Side chains at the interface between a nanobody and a DUF3887 protein

The starting design is a 117-residue nanobody set against a DUF3887 domain-containing protein, on a surface where helices lie beside a strand. Every structure and every effect on binding described here is predicted by computation, not measured.

Target sequence: MKLFRAILYIISLAVATPSLAQATPETLANDVLVAYQKGNVDEFSKLVTASPLLDKTATLKAQIKTNIQTLLDIYGPVEGWELVRAKSASDRYVENSYLIFQNEYATRLKLSFYKRSSGWIIASFKIDDSISELLEEAD

Starting nanobody: QLQLVESGGGLVQAGGSMRLSCAASGSIIGGLMGWHRQAPGKQRELVAAIMVDRTSYDDSVKGRFTISRDNTKNTVYLQMNSLKVEDTAVYYCARLFATGDPGDYYWGQGTQVTVSS

Predicted structure:
């Protein structure tokens, strides 16, 4: 009596799907600050103009790169930074202000973030030397 | 709001000198100030910047141009020596910053510098 048992081996290959890292205000800000620290003005400009909400003209992009390079030249290498103010208008709109310590002085970076259904984006940015405005902001 | 008025431009022969002035309506102490220029058909470019006693220059003007400030007069100066025809432009004074919002940039009328050969 010949019984051929066809054993169907179903090999369940557990494919580990890579976890898609979702951008957050913290990760977006860190990428911008690291680009600034490295003096990578091209990467800085790319990150802060990635949003469809921002003007992307060649003239504005060139001006951003030149002015960022000048801030690095005048104030020297970045030594570190601190988040000095975080404001939320809602759980979908956040504004962060950073004090950036550079060798010769400090600069201020303001970043605004909006949460779209597709994830967080940088909605606006400003970097300058208006440090006293951080001290004078009302409670 | 800080208002900036440029003056001192005009016609000068190549090899000549000229001093531009930028009068501010308020204090510029602690501010990074820049001289910019825009030649016909070109993008506006930063020429020189000053913060307190620190300066930065575009390579095309190093050794020929000197930026300075007088805090008692709220005035920034650009001394331009050994002028070349390619220095012909409208020159603008502005506080230096970077933003993604073009509405944050305010430019005055500037002052015309024309260098003849």
């Amino acid at each position: 009596m010949k019984l051929f048992r066809a054993i169907l081996y179903i090999i369940s290959l557990a494919v580990a799907t890579p976890s898609l890292a979702q951008a957050t205000p913290e990760t977006l800000a860190n990428d911008v600050l690291v680009a600034y620290q490295k003096g990578n003005v091209d990467e800085f400009s790319k990150l802060v103009t990635a949003s469809p909400l921002l003007d992307k003209t060649a003239t504005l992009k060139a001006q951003i790169k030149t002015n960022i390079q000048t801030l690095l030249d005048i104030y020297g290498p970045v030594e570190g930074w601190e988040l000095v103010r975080a404001k939320s208008a809602s759980d979908r709109y956040v504004e962060n202000s950073y004090l950036i310590f550079q060798n010769e002085y400090a600069t201020r970076l303001k970043l605004s973030f909006y949460k779209r259904s597709s994830g967080w984006i940088i909605a606006s940015f400003k970097i300058d030397d208006s440090i006293s405005e951080l001290l004078e902001e009302a409670d | 709001q800080l208002q900036l008025v440029e003056s001192g431009g005009g016609l000068v022969q190549a090899g000549g000198s000229m001093r531009l002035s930028c009068a501010a309506s308020g204090s510029i102490i602690g501010g990074l100030m820049g001289w910019h220029r825009q030649a016909p058909g070109k993008q506006r470019e930063l020429v020189a910047a000053i913060m307190v006693d620190r300066t930065s220059y575009d390579d095309s003007v190093k050794g020929r141009f000197t930026i300075s400030r007088d805090n008692t007069k709220n005035t920034v100066y650009l001394q331009m020596n050994s002028l070349k025809v390619e220095d012909t432009a409208v020159y603008y004074c502005a506080r230096l910053f970077a933003t993604g919002d073009p509405g944050d940039y305010y430019w005055g009328q500037g002052t015309q510098v024309t260098v003849s050969s």

Residues are numbered sequentially along each chain, not by an antibody scheme. In the binder's CDR3, Leu96 rests on the target's helical Asn67, Thr70 and Leu71, while Ala98, Thr99 and Gly100 hydrogen-bond to the target's strand backbone at Ile127 and Phe125. Binder Leu32 in CDR1 and Met51 in CDR2 cover target Ile74 and Tyr75. Binder Arg54 and Arg95 form salt bridges with target Glu104 and Asp129, respectively. Each round mutates the parent, meaning the best design so far.

1. True or false: Arg54His would boost affinity for the target. Prediction: false; affinity stays about level, and the parent is kept. In CDR2, histidine replaces arginine's salt bridge to target Glu104 with a hydrogen bond and also leans on target Ile74. The added packing may offset the loss of the charge pair.

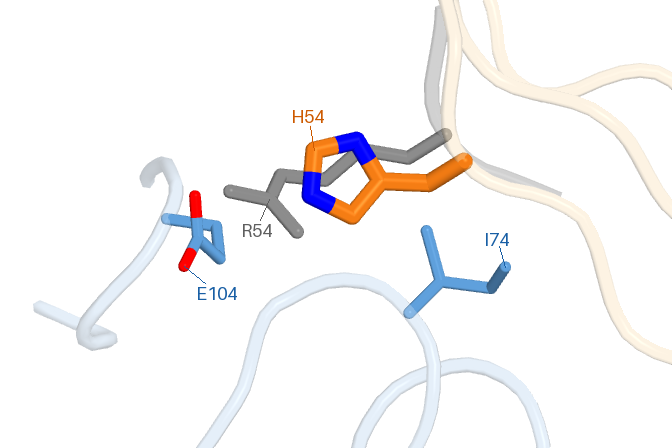
Arg54His beside target Ile74 and Glu104, with the old side chain gray, the new one orange and target residues blue. Dashes in these pictures mark polar contacts in a single prediction; the description keeps to bonds found in a majority of the models.

2. Does the Gly100Ile variant gain or lose affinity compared with the parent? Prediction: neither; affinity is roughly conserved, and the mutation is set aside. Glycine in CDR3 makes a backbone hydrogen bond with target Phe125. Isoleucine gives that up but lies against target Leu54, Ser124 and Phe125, and binder Ala98 now reaches Phe125 too. Packing seems to be traded evenly for the bond.

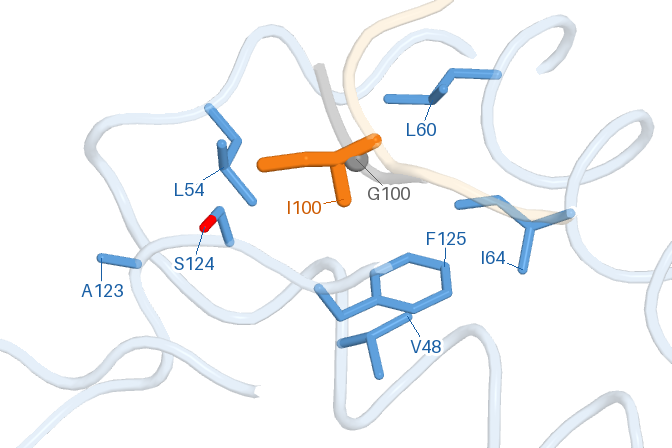
Gly100Ile among target residues including Leu54, Ser124 and Phe125.

3. Does Ala49Leu/Gly100Trp raise, lower or preserve binding? Prediction: it lowers it, so the parent stands. Ala49 in CDR2 only grazes target Thr70 and Ile74, and Gly100 bonds to the target's strand. Both replacements add bulk, which may crowd the interface, but the variant cannot be placed reliably and neither mutation can be singled out.

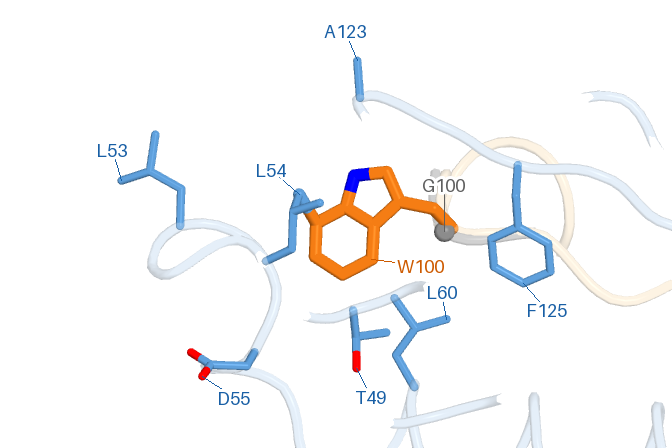
Gly100Trp with target Leu53, Leu54, Leu60 and Phe125.

4. What is the verdict on Leu96Gly? Prediction: detrimental, and it is not kept. Glycine removes the CDR3 side chain that covers target Asn67, Thr70 and Leu71, and no dependable bound arrangement emerges. Lost packing on the helix and a more flexible loop are both plausible causes.

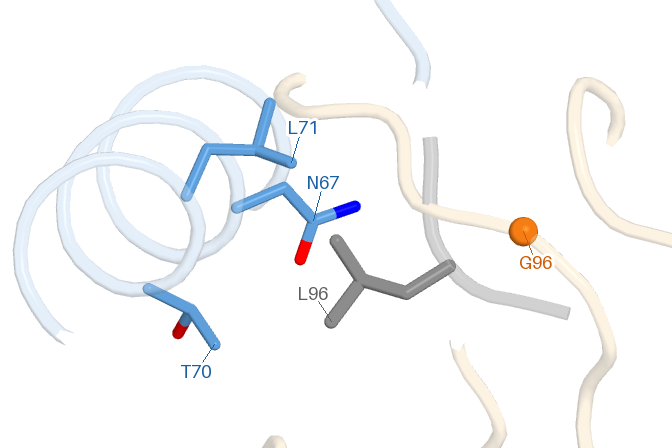
Leu96Gly laid onto the parent's pose, beside target Asn67, Thr70 and Leu71.

5. Does Thr99Leu/Tyr105Trp strengthen binding? Prediction: no, binding gets weaker, and the parent stays. In the parent's CDR3, Thr99 hydrogen-bonds to the backbone of target Phe125 and touches Lys126, while binder Tyr105 meets target Leu60. Leucine has no hydroxyl to offer, and tryptophan needs more room than tyrosine. Either could matter, but the variant's position is too uncertain to tell.

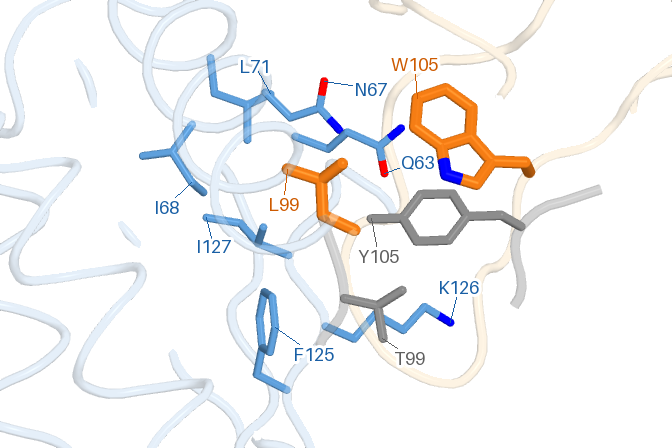
Thr99Leu/Tyr105Trp with target Gln63, Asn67, Phe125 and Lys126.

6. Would Leu96Phe/Phe97Leu compromise the binder's hold? Prediction: unlikely; the hold tightens greatly, and this variant becomes the parent. Phe96 covers the same target Asn67, Thr70 and Leu71 as leucine, perhaps more fully with its broad ring. Leu97 stays against target Lys126 and Asp128 but drops a backbone hydrogen bond to Asn67. Elsewhere, binder Leu32 gains packing on target Asp129, binder Arg44 gains a backbone bond to target Gln63, binder Ala98 shifts from target Ile68 to Asn67, and binder Thr99 leaves target Lys126. The credit belongs to the two CDR3 mutations together.

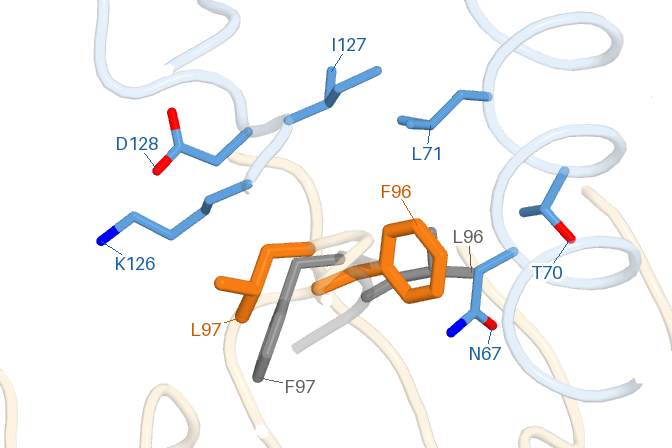
Leu96Phe/Phe97Leu with target Asn67, Thr70, Leu71, Lys126 and Asp128.

7. True or false: Ala98Val/Gly100Asn would boost affinity. Prediction: true; affinity goes up, and both mutations are carried forward. Valine keeps alanine's backbone bond to target Ile127 and its contact with Asn67, and extends to Ile64, Ile68, Leu71 and Phe125. It appears to fill a hydrophobic pocket between helix and strand. Where glycine bonds only to target Phe125, Asn100 hydrogen-bonds to the backbones of both Val48 and Phe125 and rests on Ser124 and Phe125. Either mutation, or both, could supply the gain.

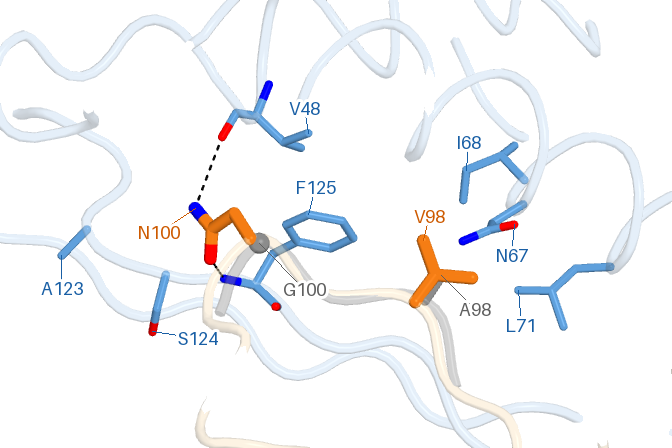
Ala98Val/Gly100Asn with target Val48, Ile68, Leu71, Ser124 and Phe125.

8. Does the Val98Ala/Asn100Pro variant gain or lose affinity against this parent? Prediction: it loses a great deal and is dropped. Alanine retains the backbone bond to target Ile127 but none of valine's packing. Proline touches target Phe125, yet with neither a side-chain amide nor a backbone NH, it makes none of asparagine's hydrogen bonds. An emptied pocket and a looser grip on the strand probably both contribute.

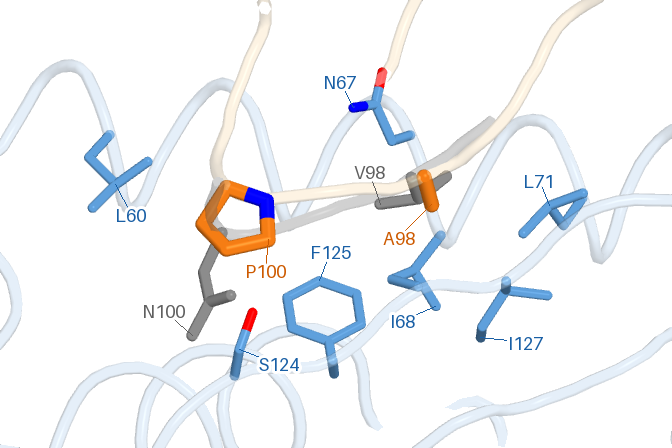
Val98Ala/Asn100Pro with target Ile68, Leu71, Phe125 and Ile127.

9. Is binding raised, lowered or preserved by Gly31Lys? Prediction: it is raised, and Lys31 joins the parent. This CDR1 position only brushes target Asp129, before and after. Binder Thr99 regains contact with target Lys126, while binder Leu97 and Asp104 lose theirs. These contacts do not explain the gain, though a positive charge near the acidic Asp129 may attract it from a distance.

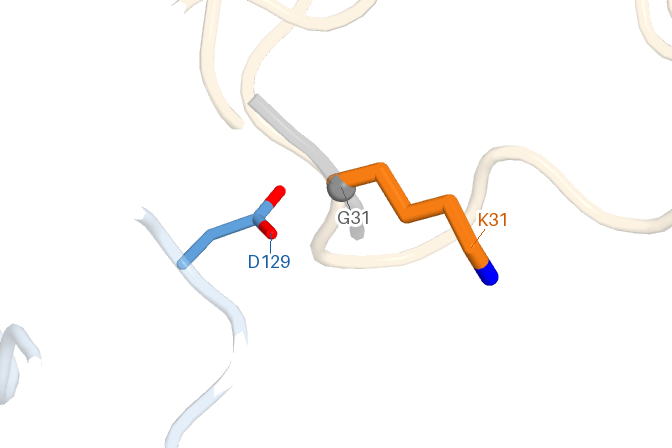
Gly31Lys and target Asp129.

10. And the verdict on Phe96Tyr/Val98Thr? Prediction: strongly detrimental; the parent remains. Each mutation brings a hydroxyl to a nonpolar CDR3 side chain, one lying on the target helix around Leu71 and the other in the pocket beside target Phe125. Burying polar groups without partners is costly, which may be the trouble here, although there is no trustworthy model of this complex to check.

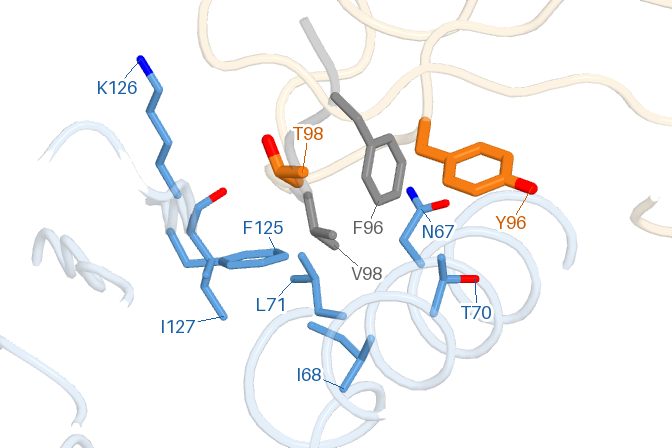
Phe96Tyr/Val98Thr with target Asn67, Ile68, Thr70, Leu71 and Phe125.

11. Does Phe96Thr/Thr99Trp strengthen binding? Prediction: no, binding gets far weaker, and neither mutation is kept. Thr96 has no lasting contact where phenylalanine covers the helix. Trp99 lies against target Leu60 and Phe125 but lacks threonine's hydrogen bond. Binder Leu32, Val98 and Asn100 also lose contacts with target Asp129, Ile64 and Val48, respectively. New contacts from binder Ser56 to target Thr70 and Asp73 apparently cannot compensate.

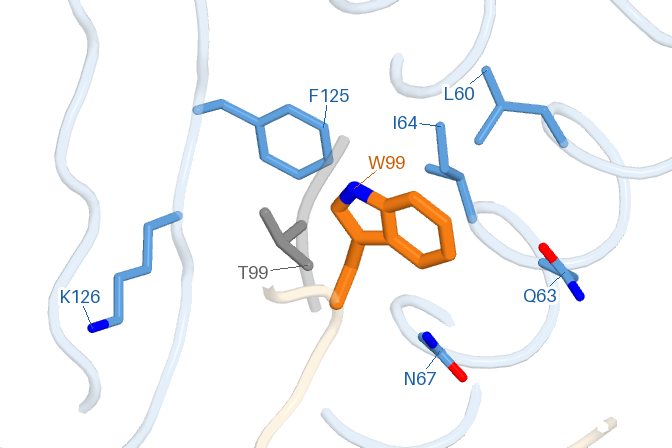
Thr99Trp with target Leu60, Ile64, Phe125 and Lys126.

12. Would Met51Tyr/Thr99Val compromise the hold? Prediction: yes, severely, so the parent is unchanged. Tyr51 in CDR2 keeps methionine's contacts with target Ile74 and Tyr75 and adds the target's Tyr105. Val99 resembles threonine in shape and still touches target Lys126, but has no hydroxyl for the bond to Phe125. Binder Val98 gains packing on target Ile127, while binder Asn100 loses its backbone pairing with Phe125 and binder Leu32 its packing on target Asp129. Weaker bonding to the strand is a plausible cause, though tyrosine's bulk may share the blame.

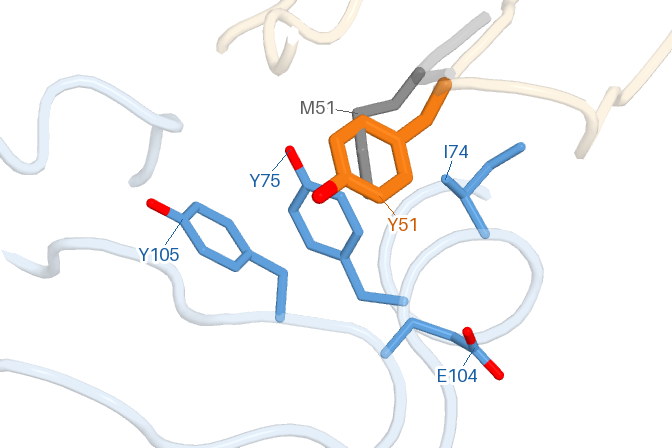
Met51Tyr with target Ile74, Tyr75, Glu104 and Tyr105.

13. True or false: Thr55Pro/Thr99Asp would boost affinity. Prediction: false; affinity goes down, and the parent is retained. Position 55 in CDR2 hardly reaches target Ile74 in either form. Asp99 stays against target Lys126, but its carboxylate cannot donate threonine's hydrogen bond to Phe125, and binder Asn100 again loses its backbone pairing. Binder Leu97 and Asp104 return to Lys126. The lost bonds may account for the decline, but proline could also strain CDR2.

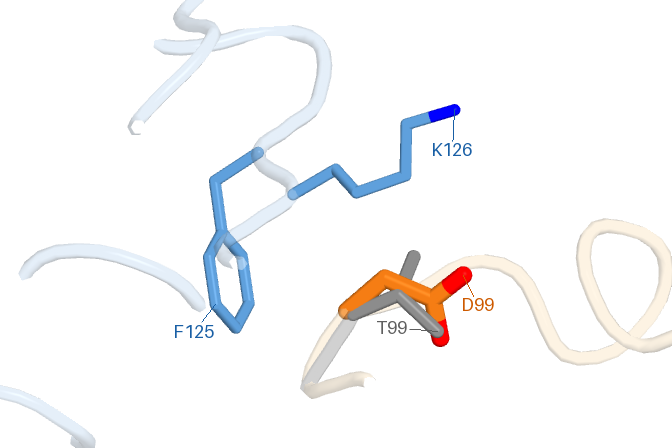
Thr99Asp beside target Phe125 and Lys126.

14. Is affinity gained or lost with Val98Phe/Asn100Tyr? Prediction: much is lost, and the pair is discarded. Phe98 keeps the backbone bond to target Ile127 but touches only Asn67 and Ile127, suggesting that the ring is too large for valine's pocket. Tyr100 still bonds to target Val48 and spreads onto Leu54 and Ala123, but forfeits the hydrogen bonds to Phe125. Binder Leu32 loses packing on target Asp129, and added contacts from binder Leu46 and Ser56 to target Thr66 and Asp73 do not seem to make up the difference.

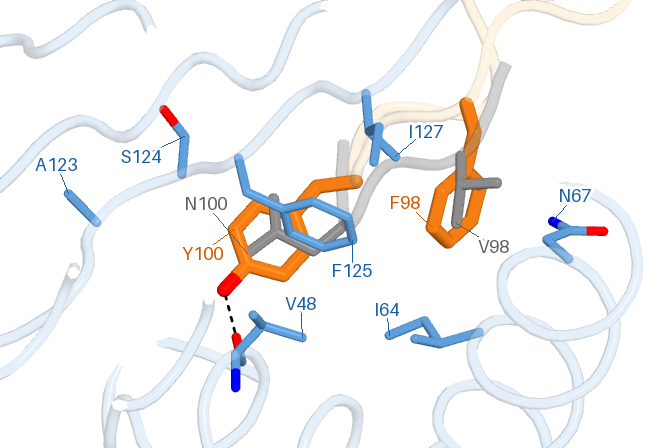
Val98Phe/Asn100Tyr with target Val48, Asn67, Ala123, Phe125 and Ile127.

15. Does Asp104Glu raise, lower or preserve binding? Prediction: it roughly preserves it, and the parent keeps Asp104. Aspartate in CDR3 scarcely reaches target Phe125 and Lys126, whereas the longer glutamate forms a salt bridge with Lys126. Binder Leu97 also meets that lysine, but binder Asn100 loses its backbone pairing with Phe125. The changes may cancel, or the bridge may simply be worth little.

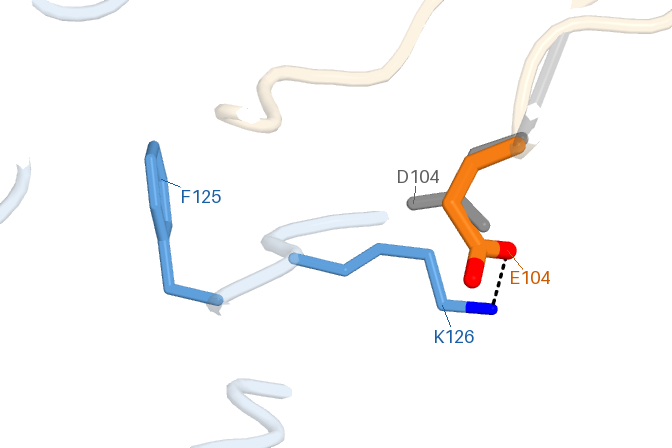
Asp104Glu beside target Phe125 and Lys126.

The best design overall is the parent from round 9, carrying Gly31Lys/Leu96Phe/Phe97Leu/Ala98Val/Gly100Asn. It is predicted to bind far better than the starting design, and its interface is modelled with confidence.

Final nanobody: QLQLVESGGGLVQAGGSMRLSCAASGSIIGKLMGWHRQAPGKQRELVAAIMVDRTSYDDSVKGRFTISRDNTKNTVYLQMNSLKVEDTAVYYCARFLVTNDPGDYYWGQGTQVTVSS

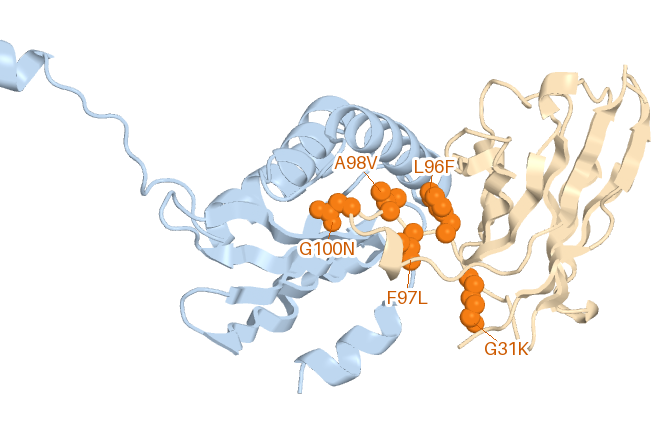
The whole final complex, with the target pale blue, the binder pale orange and side chains that differ from the start as orange spheres.

What, then, does this target want? The predictions favor a CDR3 that packs against the helix while hydrogen-bonding along the strand. That means phenylalanine at binder position 96, accompanied by leucine at 97, and a compact hydrophobic valine at 98 for the pocket lined by target Ile64, Ile68, Leu71 and Phe125. Threonine at 99 and asparagine at 100 supply hydrogen-bond donors for the target's backbone. Most of these preferences come from paired mutations, so the share of each residue is inferred.

Around that core, the favored design keeps nonpolar Leu32 and Met51 over target Ile74 and Tyr75, and places Arg95 and Lys31 near target Asp129. Binder position 54 tolerates arginine or histidine, and 104 either acidic residue. The predictions argue against small or polar residues at 96, against shrinking, enlarging or adding a hydroxyl to Val98, and against giving up the hydrogen bonds of Thr99 and Asn100 for extra bulk.